Binder substitutions against a Mucilaginibacter N-acetyltransferase

The target is an N-acetyltransferase from Mucilaginibacter.

Target sequence: MNPLNPIIVLIKNEERHHAGSFYVEEDGKRVAEMRYLIRDGIMNIYHTEVKPDLGGHKIGFQLVETGVKFARENNLQILPTCSFARSVFDRTPEFADVRVQEEEE

Starting minibinder sequence: PPEERRERLVREFERVLDSDDPTEVLWEFLQLRHRLMRAEKRGKGGDELSRLIKRLDRVIDNMPDDQEKMKEVIREIAEALREALRRRRRQ

The predicted pose of the binder on its target:
Amino acid sequence: MNPLNPIIVLIKNEERHHAGSFYVEEDGKRVAEMRYLIRDGIMNIYHTEVKPDLGGHKIGFQLVETGVKFARENNLQILPTCSFARSVFDRTPEFADVRVQEEEE
Amino acid sequence: PPEERRERLVREFERVLDSDDPTEVLWEFLQLRHRLMRAEKRGKGGDELSRLIKRLDRVIDNMPDDQEKMKEVIREIAEALREALRRRRRQ
């Protein structure tokens, strides 16, 4: 058990021209990122990268969760294009409120 | 009908190629990929559509951070695929 339980991972956001990235740094190095593009009220999450073996999916999930909170605050819907984001949404019913609805059939 | 679907795809790739704005190019590319995925889920296009989506996903997985390089990569694949679709029509 780590008695100085690390501060919850600090997730930073950089947005330029409606494109951006949520990312995590350790010692000045980017160890995880989630890239997105915003257009017409849709946040398309198209790339997620996490350094291997950082405790599994915890950082990746936190990145997606941060994106969901951002979308709620900005009245956006999310299209999870990358497979990681898609799997998170598939497993997390609590995020369904911001997921782009599929075409009705 | 397959010929009409091919013509729509050609026009969609032309739309990607019409812009010089990197974020517009990226947006159109991602939207096109999404429409192809929906078509694949409905059983359209068979193995050819699946292979096309895999090619797009490889580009997305290796997307450069630099906006101009990103635009170049997307335009290169869009040009190649548009030309391939047009050649089939000429047969």

Nothing here is measured in a laboratory: every structure and every outcome is a computed prediction.

1. The Leu26Ala and Arg33Glu variant of the binder is predicted to lose much of its affinity, so the starting design remains the parent, the best design so far. In binder helix 2, Leu26 rests against target Leu37 and Tyr46, whereas alanine only grazes Leu37. Glu33 removes a positive charge near target Arg86 but finds no lasting partner. The binder shifts, and its Asp65 loses a salt bridge to target Arg35. Lost hydrophobic packing is a plausible cause, though either substitution could be responsible.

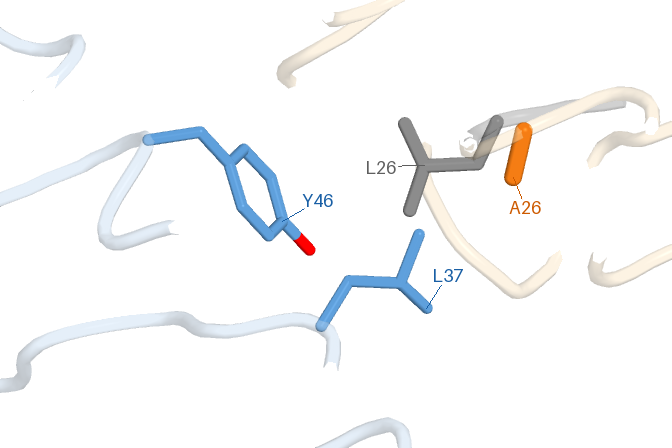
Leu26Ala beside target Leu37 and Tyr46, with the old side chain gray, the new one orange and target residues blue. Each close-up shows one of several predicted models, with close polar atoms joined by dashes; a bond that most other predictions lack is treated as absent in the text.

2. Per the model, Leu30Ile with Met63Ser probably lowers affinity for the target, and the parent stays. Isoleucine in helix 2 meets target Asn44 and Tyr46 just as leucine does, while serine in the loop gives up a faint contact with target Arg35. These small differences do not explain the decline.

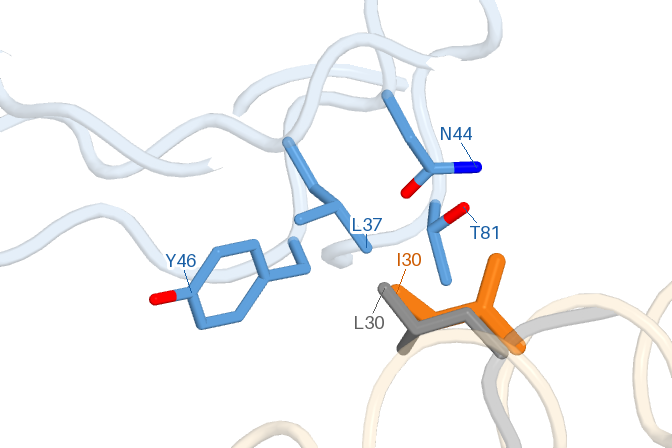
Leu30Ile with target Leu37, Asn44, Tyr46 and Thr81.

3. Lys41Arg with Asp61Lys brings a predicted improvement over the parent, and both are carried forward. Lys41 in helix 2 has no stable partner, but arginine lies against target Arg86 despite their shared charge, as flat guanidinium groups can. In helix 3, Asp61 only brushes target His47, whereas lysine packs against it and makes a backbone hydrogen bond to target Arg35. Binder Glu24, Trp27 and Leu30 also gain packing, and binder Arg33 is no longer close to target Arg86. The benefit may come from this broader fit and cannot be assigned to either substitution alone.

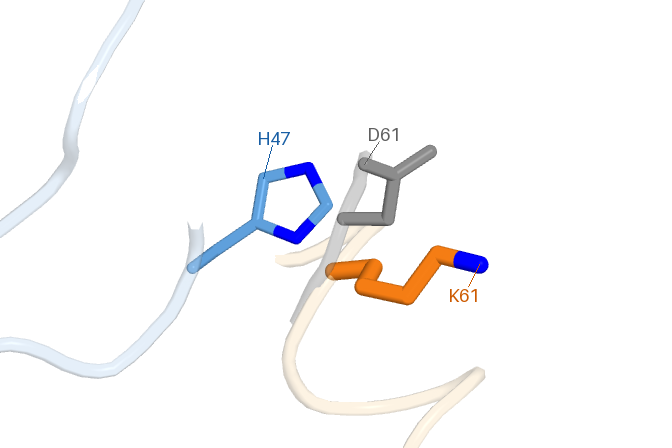
Asp61Lys with target His47, the old binder superimposed on the new pose.

4. With Leu30Arg and Lys61Gln, predicted binding deteriorates sharply versus the parent, and neither is kept. In the parent, Leu30 sits among target Leu37, Asn44 and Tyr46, and Lys61 engages target His47 and Arg35. The variant cannot be placed reliably on the target, so its contacts are unknown. A long, charged side chain may fit poorly in the largely nonpolar site around position 30, although losing the lysine could also matter.

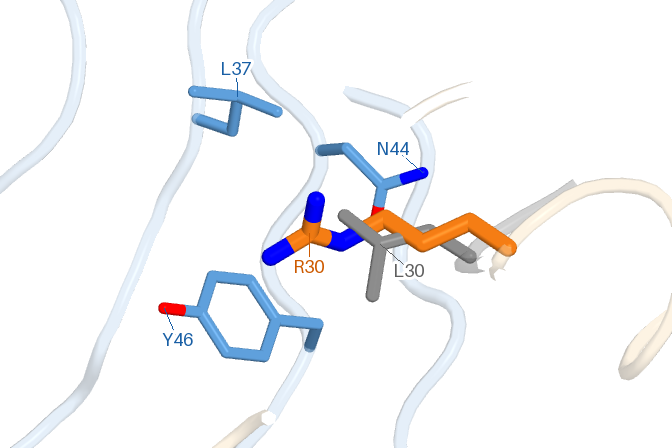
Leu30Arg with target Leu37, Asn44 and Tyr46, the variant superimposed on the parent's pose.

5. For the Arg33Trp and Arg41Leu variant, modelled binding to the target deteriorates greatly, and the parent stands. The parent's Arg33 hydrogen-bonds to target Thr81 and the backbone of target Tyr46, while tryptophan merely skims Thr81. Leu41 loses the contact with target Arg86. The pose moves: binder His34 gains a hydrogen bond to Thr81, but contacts with target His47, Arg35 and His17 disappear. These hydrophobic replacements seem unable to supply arginine's reach and polar bonding.

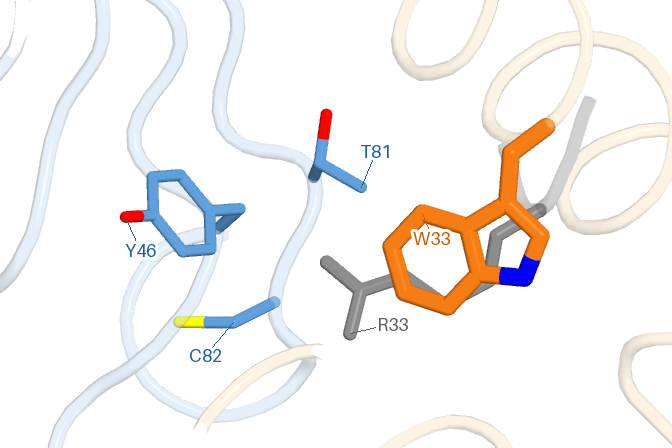
Arg33Trp with target Tyr46, Thr81 and Cys82.

6. The Leu30Val variant is predicted to gain affinity and becomes the parent. Valine keeps the contact with target Tyr46 and exchanges target Leu37 and Asn44 for Thr81. Binder Glu28 gains a salt bridge to target Arg39, while binder Arg33 loses its hydrogen bond to Thr81. Here a single substitution earns the credit. A smaller nonpolar side chain may let helix 2 settle more comfortably, which would fit the poorer results of the variants carrying isoleucine or arginine.

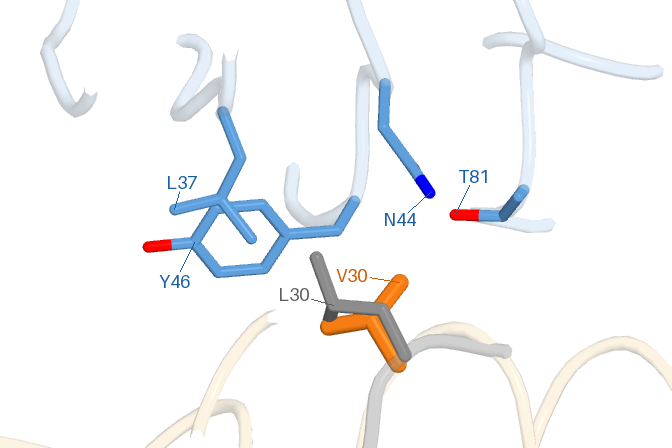
Leu30Val with target Leu37, Asn44, Tyr46 and Thr81.

7. Per the model, Arg33Lys with Arg42Ile probably lowers affinity by a wide margin, and both are dropped. Lys33 keeps the positive charge but loses the hydrogen bond to the backbone of target Tyr46. Further along helix 2, Ile42 gives up arginine's packing and salt bridge with target Glu105. Binder Val30 and Arg41 also lose packing. Either missing polar link could account for the decline, and charge alone does not preserve the contact at position 33.

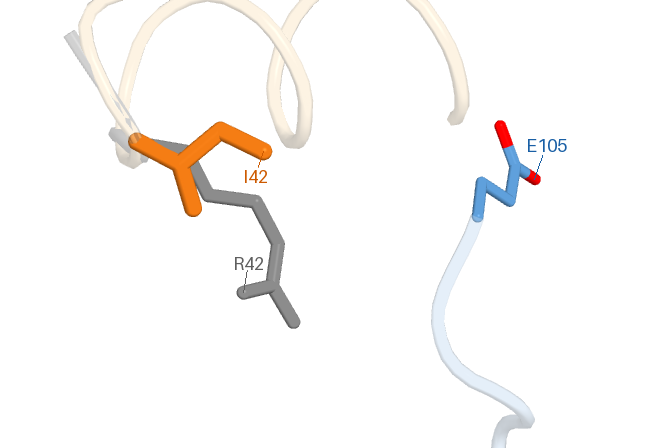
Arg42Ile with target Glu105.

8. Thr23Val with Met37Tyr shows no real departure from the parent in predicted affinity, and neither helix 2 substitution is kept. Valine trades a hydrogen bond to the backbone of target His17 for packing against target His18 and Ala19. Met37 only grazes target Thr81 and Ser83, whereas tyrosine lies against target Arg86 and hydrogen-bonds to it. However, binder Arg41 leaves Arg86 and binder Val30 leaves Thr81, so gains and losses may cancel.

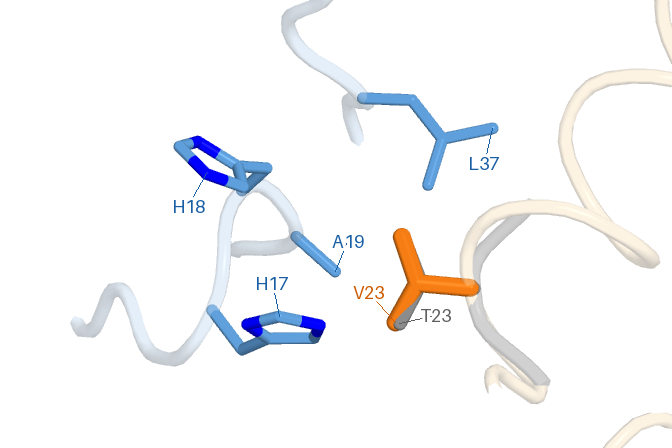
Thr23Val with target His17, His18, Ala19 and Leu37.

9. With Leu9Ile, predicted binding holds steady versus the parent, which is retained. Neither side chain at this helix 1 position makes a lasting target contact. Elsewhere, binder Lys61 gains a backbone hydrogen bond to target Arg35, while contacts with target Ile42, Arg39 and Thr81 lapse, with no apparent net effect.

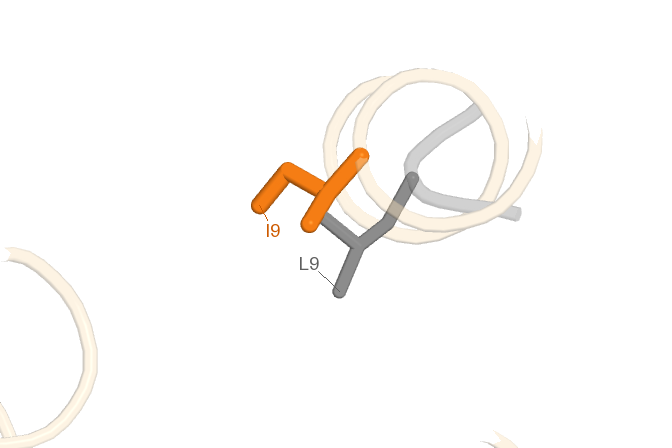
Leu9Ile, the old binder superimposed on the new pose, with no target residue near enough to draw.

10. For the Thr23Asn and Gln31Met variant, computed binding to the target improves, and both substitutions pass into the parent. Asparagine preserves the hydrogen bond to the backbone of target His17 and adds packing against target Leu37. Gln31, also in helix 2, only brushes target Asn44 and Leu79, whereas methionine settles against Leu79, a suitable partner for a flexible nonpolar side chain. Binder Met63 loses a backbone hydrogen bond to target Arg35. The added packing probably outweighs that loss, though each substitution's share is unknown.

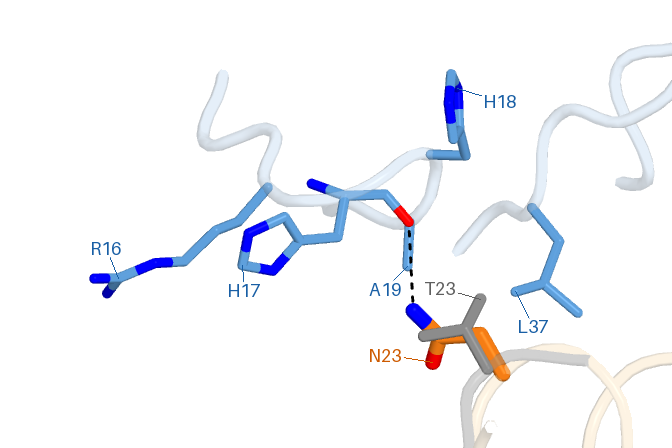
Thr23Asn with target Arg16, His17, His18, Ala19 and Leu37.

11. The Pro64Ser variant is predicted to lose a great deal of affinity and is set aside. Neither residue at this loop position holds a target contact. Binder Met63 gains packing against target Tyr46, and binder Arg42 loses a hydrogen bond to the backbone of target Glu105. These changes hardly explain so large a drop. Proline restricts the backbone, so serine may loosen a loop that helps position the binding helices.

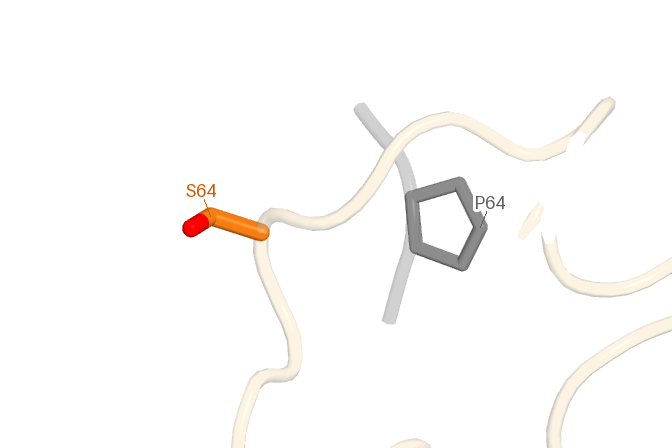
Pro64Ser, the old binder superimposed on the new pose, with no target residue near enough to draw.

12. Per the model, Glu7Gln probably does not alter affinity for the target, and the parent stays. This helix 1 position has no steady partner on the target with or without its charge. Binder Arg42 again loses its bond to target Glu105, which suggests that this loss is not what makes Pro64Ser costly.

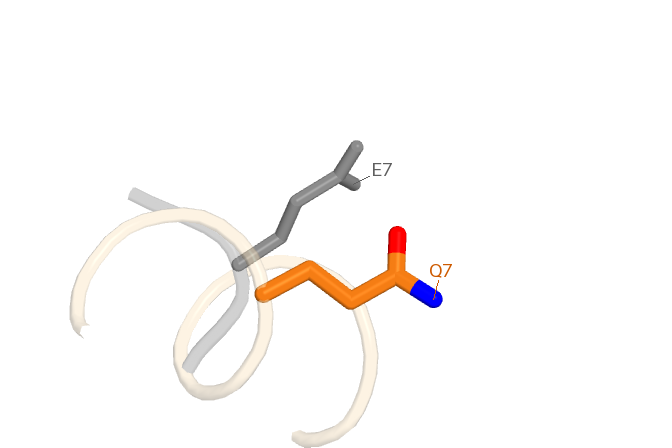
Glu7Gln, with no target residue close enough to show.

13. Met63His with Glu72Ala leaves predicted affinity level with the parent, and neither is adopted. Loop position 63 and helix 4 position 72 lack stable target contacts before and after, and only the bond from binder Arg42 to target Glu105 disappears. The loop appears more tolerant at position 63 than at the neighboring proline.

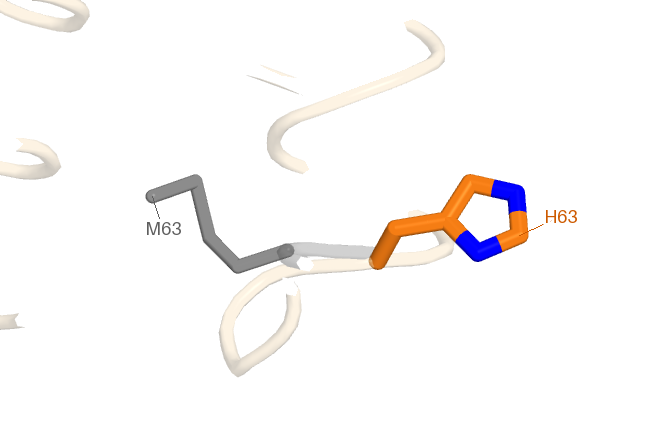
Met63His, with no target residue close enough to show.

14. With Arg35Lys and Ala80Gly in the binder, modelled binding holds steady, and the parent is unchanged. Binder Arg35 in helix 2 only just reaches target Glu105, so lysine has little to lose. Position 80 in helix 4 holds no target contact as either residue. Binder Arg42 loses its bond to Glu105 once more without evident cost.

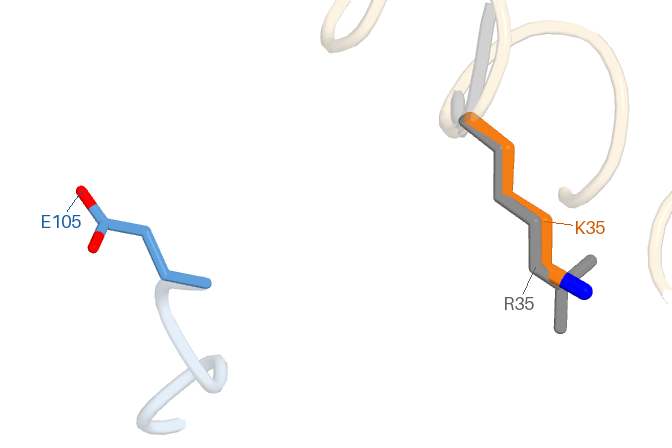
Binder Arg35Lys with target Glu105.

15. For the Pro64Ser and Val73Ala variant, predicted binding deteriorates severely, and both are discarded. Neither the loop position nor position 73 in helix 4 engages the target before or after, so the contacts offer no explanation. Because Pro64Ser causes a large decline alone, it is the likelier cause.

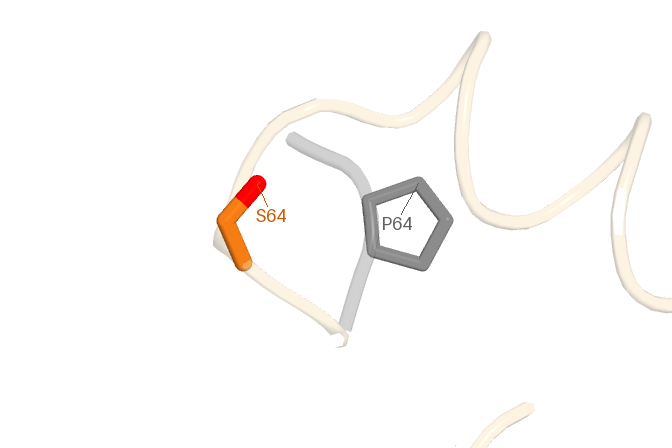
Pro64Ser, the old binder overlaid on the new pose, with no target residue within drawing distance.

16. The Met37Glu and Pro64Ser variant is expected to lose much of its affinity, and the parent remains. Glutamate swaps methionine's light contacts with target Thr81 and Ser83 for equally light ones with Thr81 and Arg86, forming no salt bridge despite the opposite charge nearby. Ser64 again has no target partner, and binder Arg42 loses its bond to target Glu105. The missing proline is probably enough to account for the result.

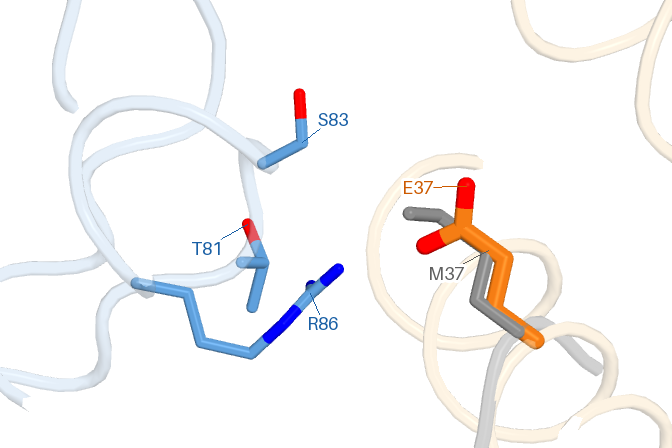
Met37Glu with target Thr81, Ser83 and Arg86.

17. Per the model, Glu24Asp with Lys44Met probably does not alter affinity, and neither is carried forward. Both acidic side chains at position 24 in helix 2 only skim target Arg39, and loop position 44 makes no lasting contact as lysine or methionine. Both sites appear peripheral in this parent.

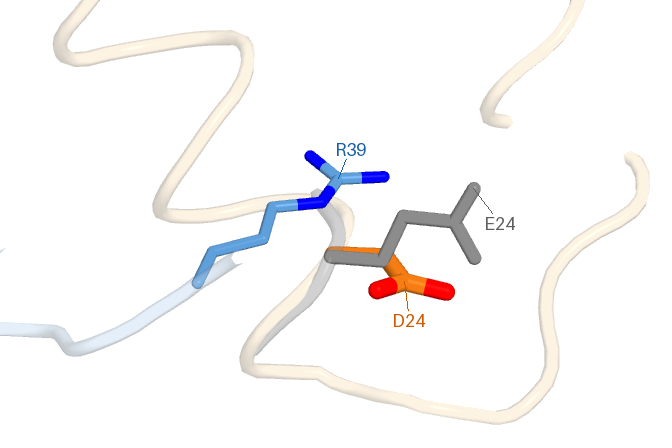
Glu24Asp with target Arg39.

The best design overall is variant 10, which carries Thr23Asn, Leu30Val, Gln31Met, Lys41Arg and Asp61Lys. It is predicted to bind far better than the starting design, and its interface is modelled with confidence.

Final sequence: PPEERRERLVREFERVLDSDDPNEVLWEFVMLRHRLMRAERRGKGGDELSRLIKRLDRVIKNMPDDQEKMKEVIREIAEALREALRRRRRQ

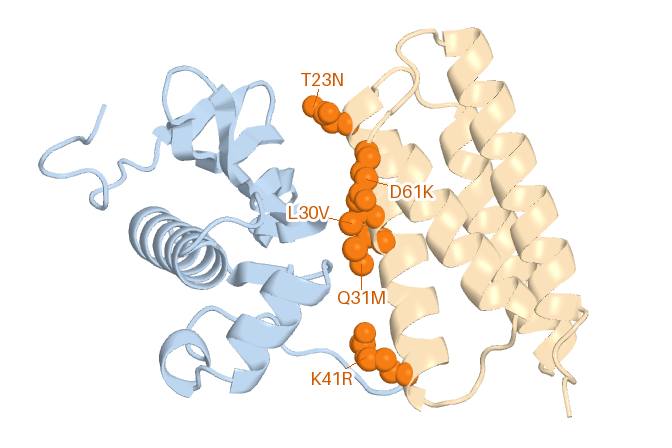
The whole final complex, with the target pale blue, the binder pale orange and side chains that differ from the start shown as orange spheres.

The predictions favor a binder whose helix 2 presents a nonpolar center to the target's strands. Binder Leu26 covers target Leu37 and Tyr46, binder Trp27 spans target Leu37, Arg39, Ile42 and Asn44, and binder Met31 meets target Leu79. Position 30 does best with a small nonpolar residue, valine being the only gain traced to a single substitution. From helix 3, Ile60 and the long side chain of Lys61 extend the packing to target Tyr46 and His47.

Around that center, the favored design uses polar side chains. Binder Asn23 and Arg33 hydrogen-bond to the target backbone at His17 and Tyr46, binder Glu28 pairs with target Arg39, and binder Arg41 lies against target Arg86. Binder His34, Arg38 and Arg42 hold the target's acidic tail from Glu102 to Glu105. Support for these positions comes from modelled contacts or paired substitutions, so their individual value is less certain.

The predictions argue most clearly against replacing binder Pro64 with serine, even though it has no steady target contact. They also disfavor, on the evidence of paired substitutions, trimming binder Leu26, putting a large charged residue at position 30, and giving up the binder's arginines at 41, 42 and especially 33, where every variant with a replacement fares far worse.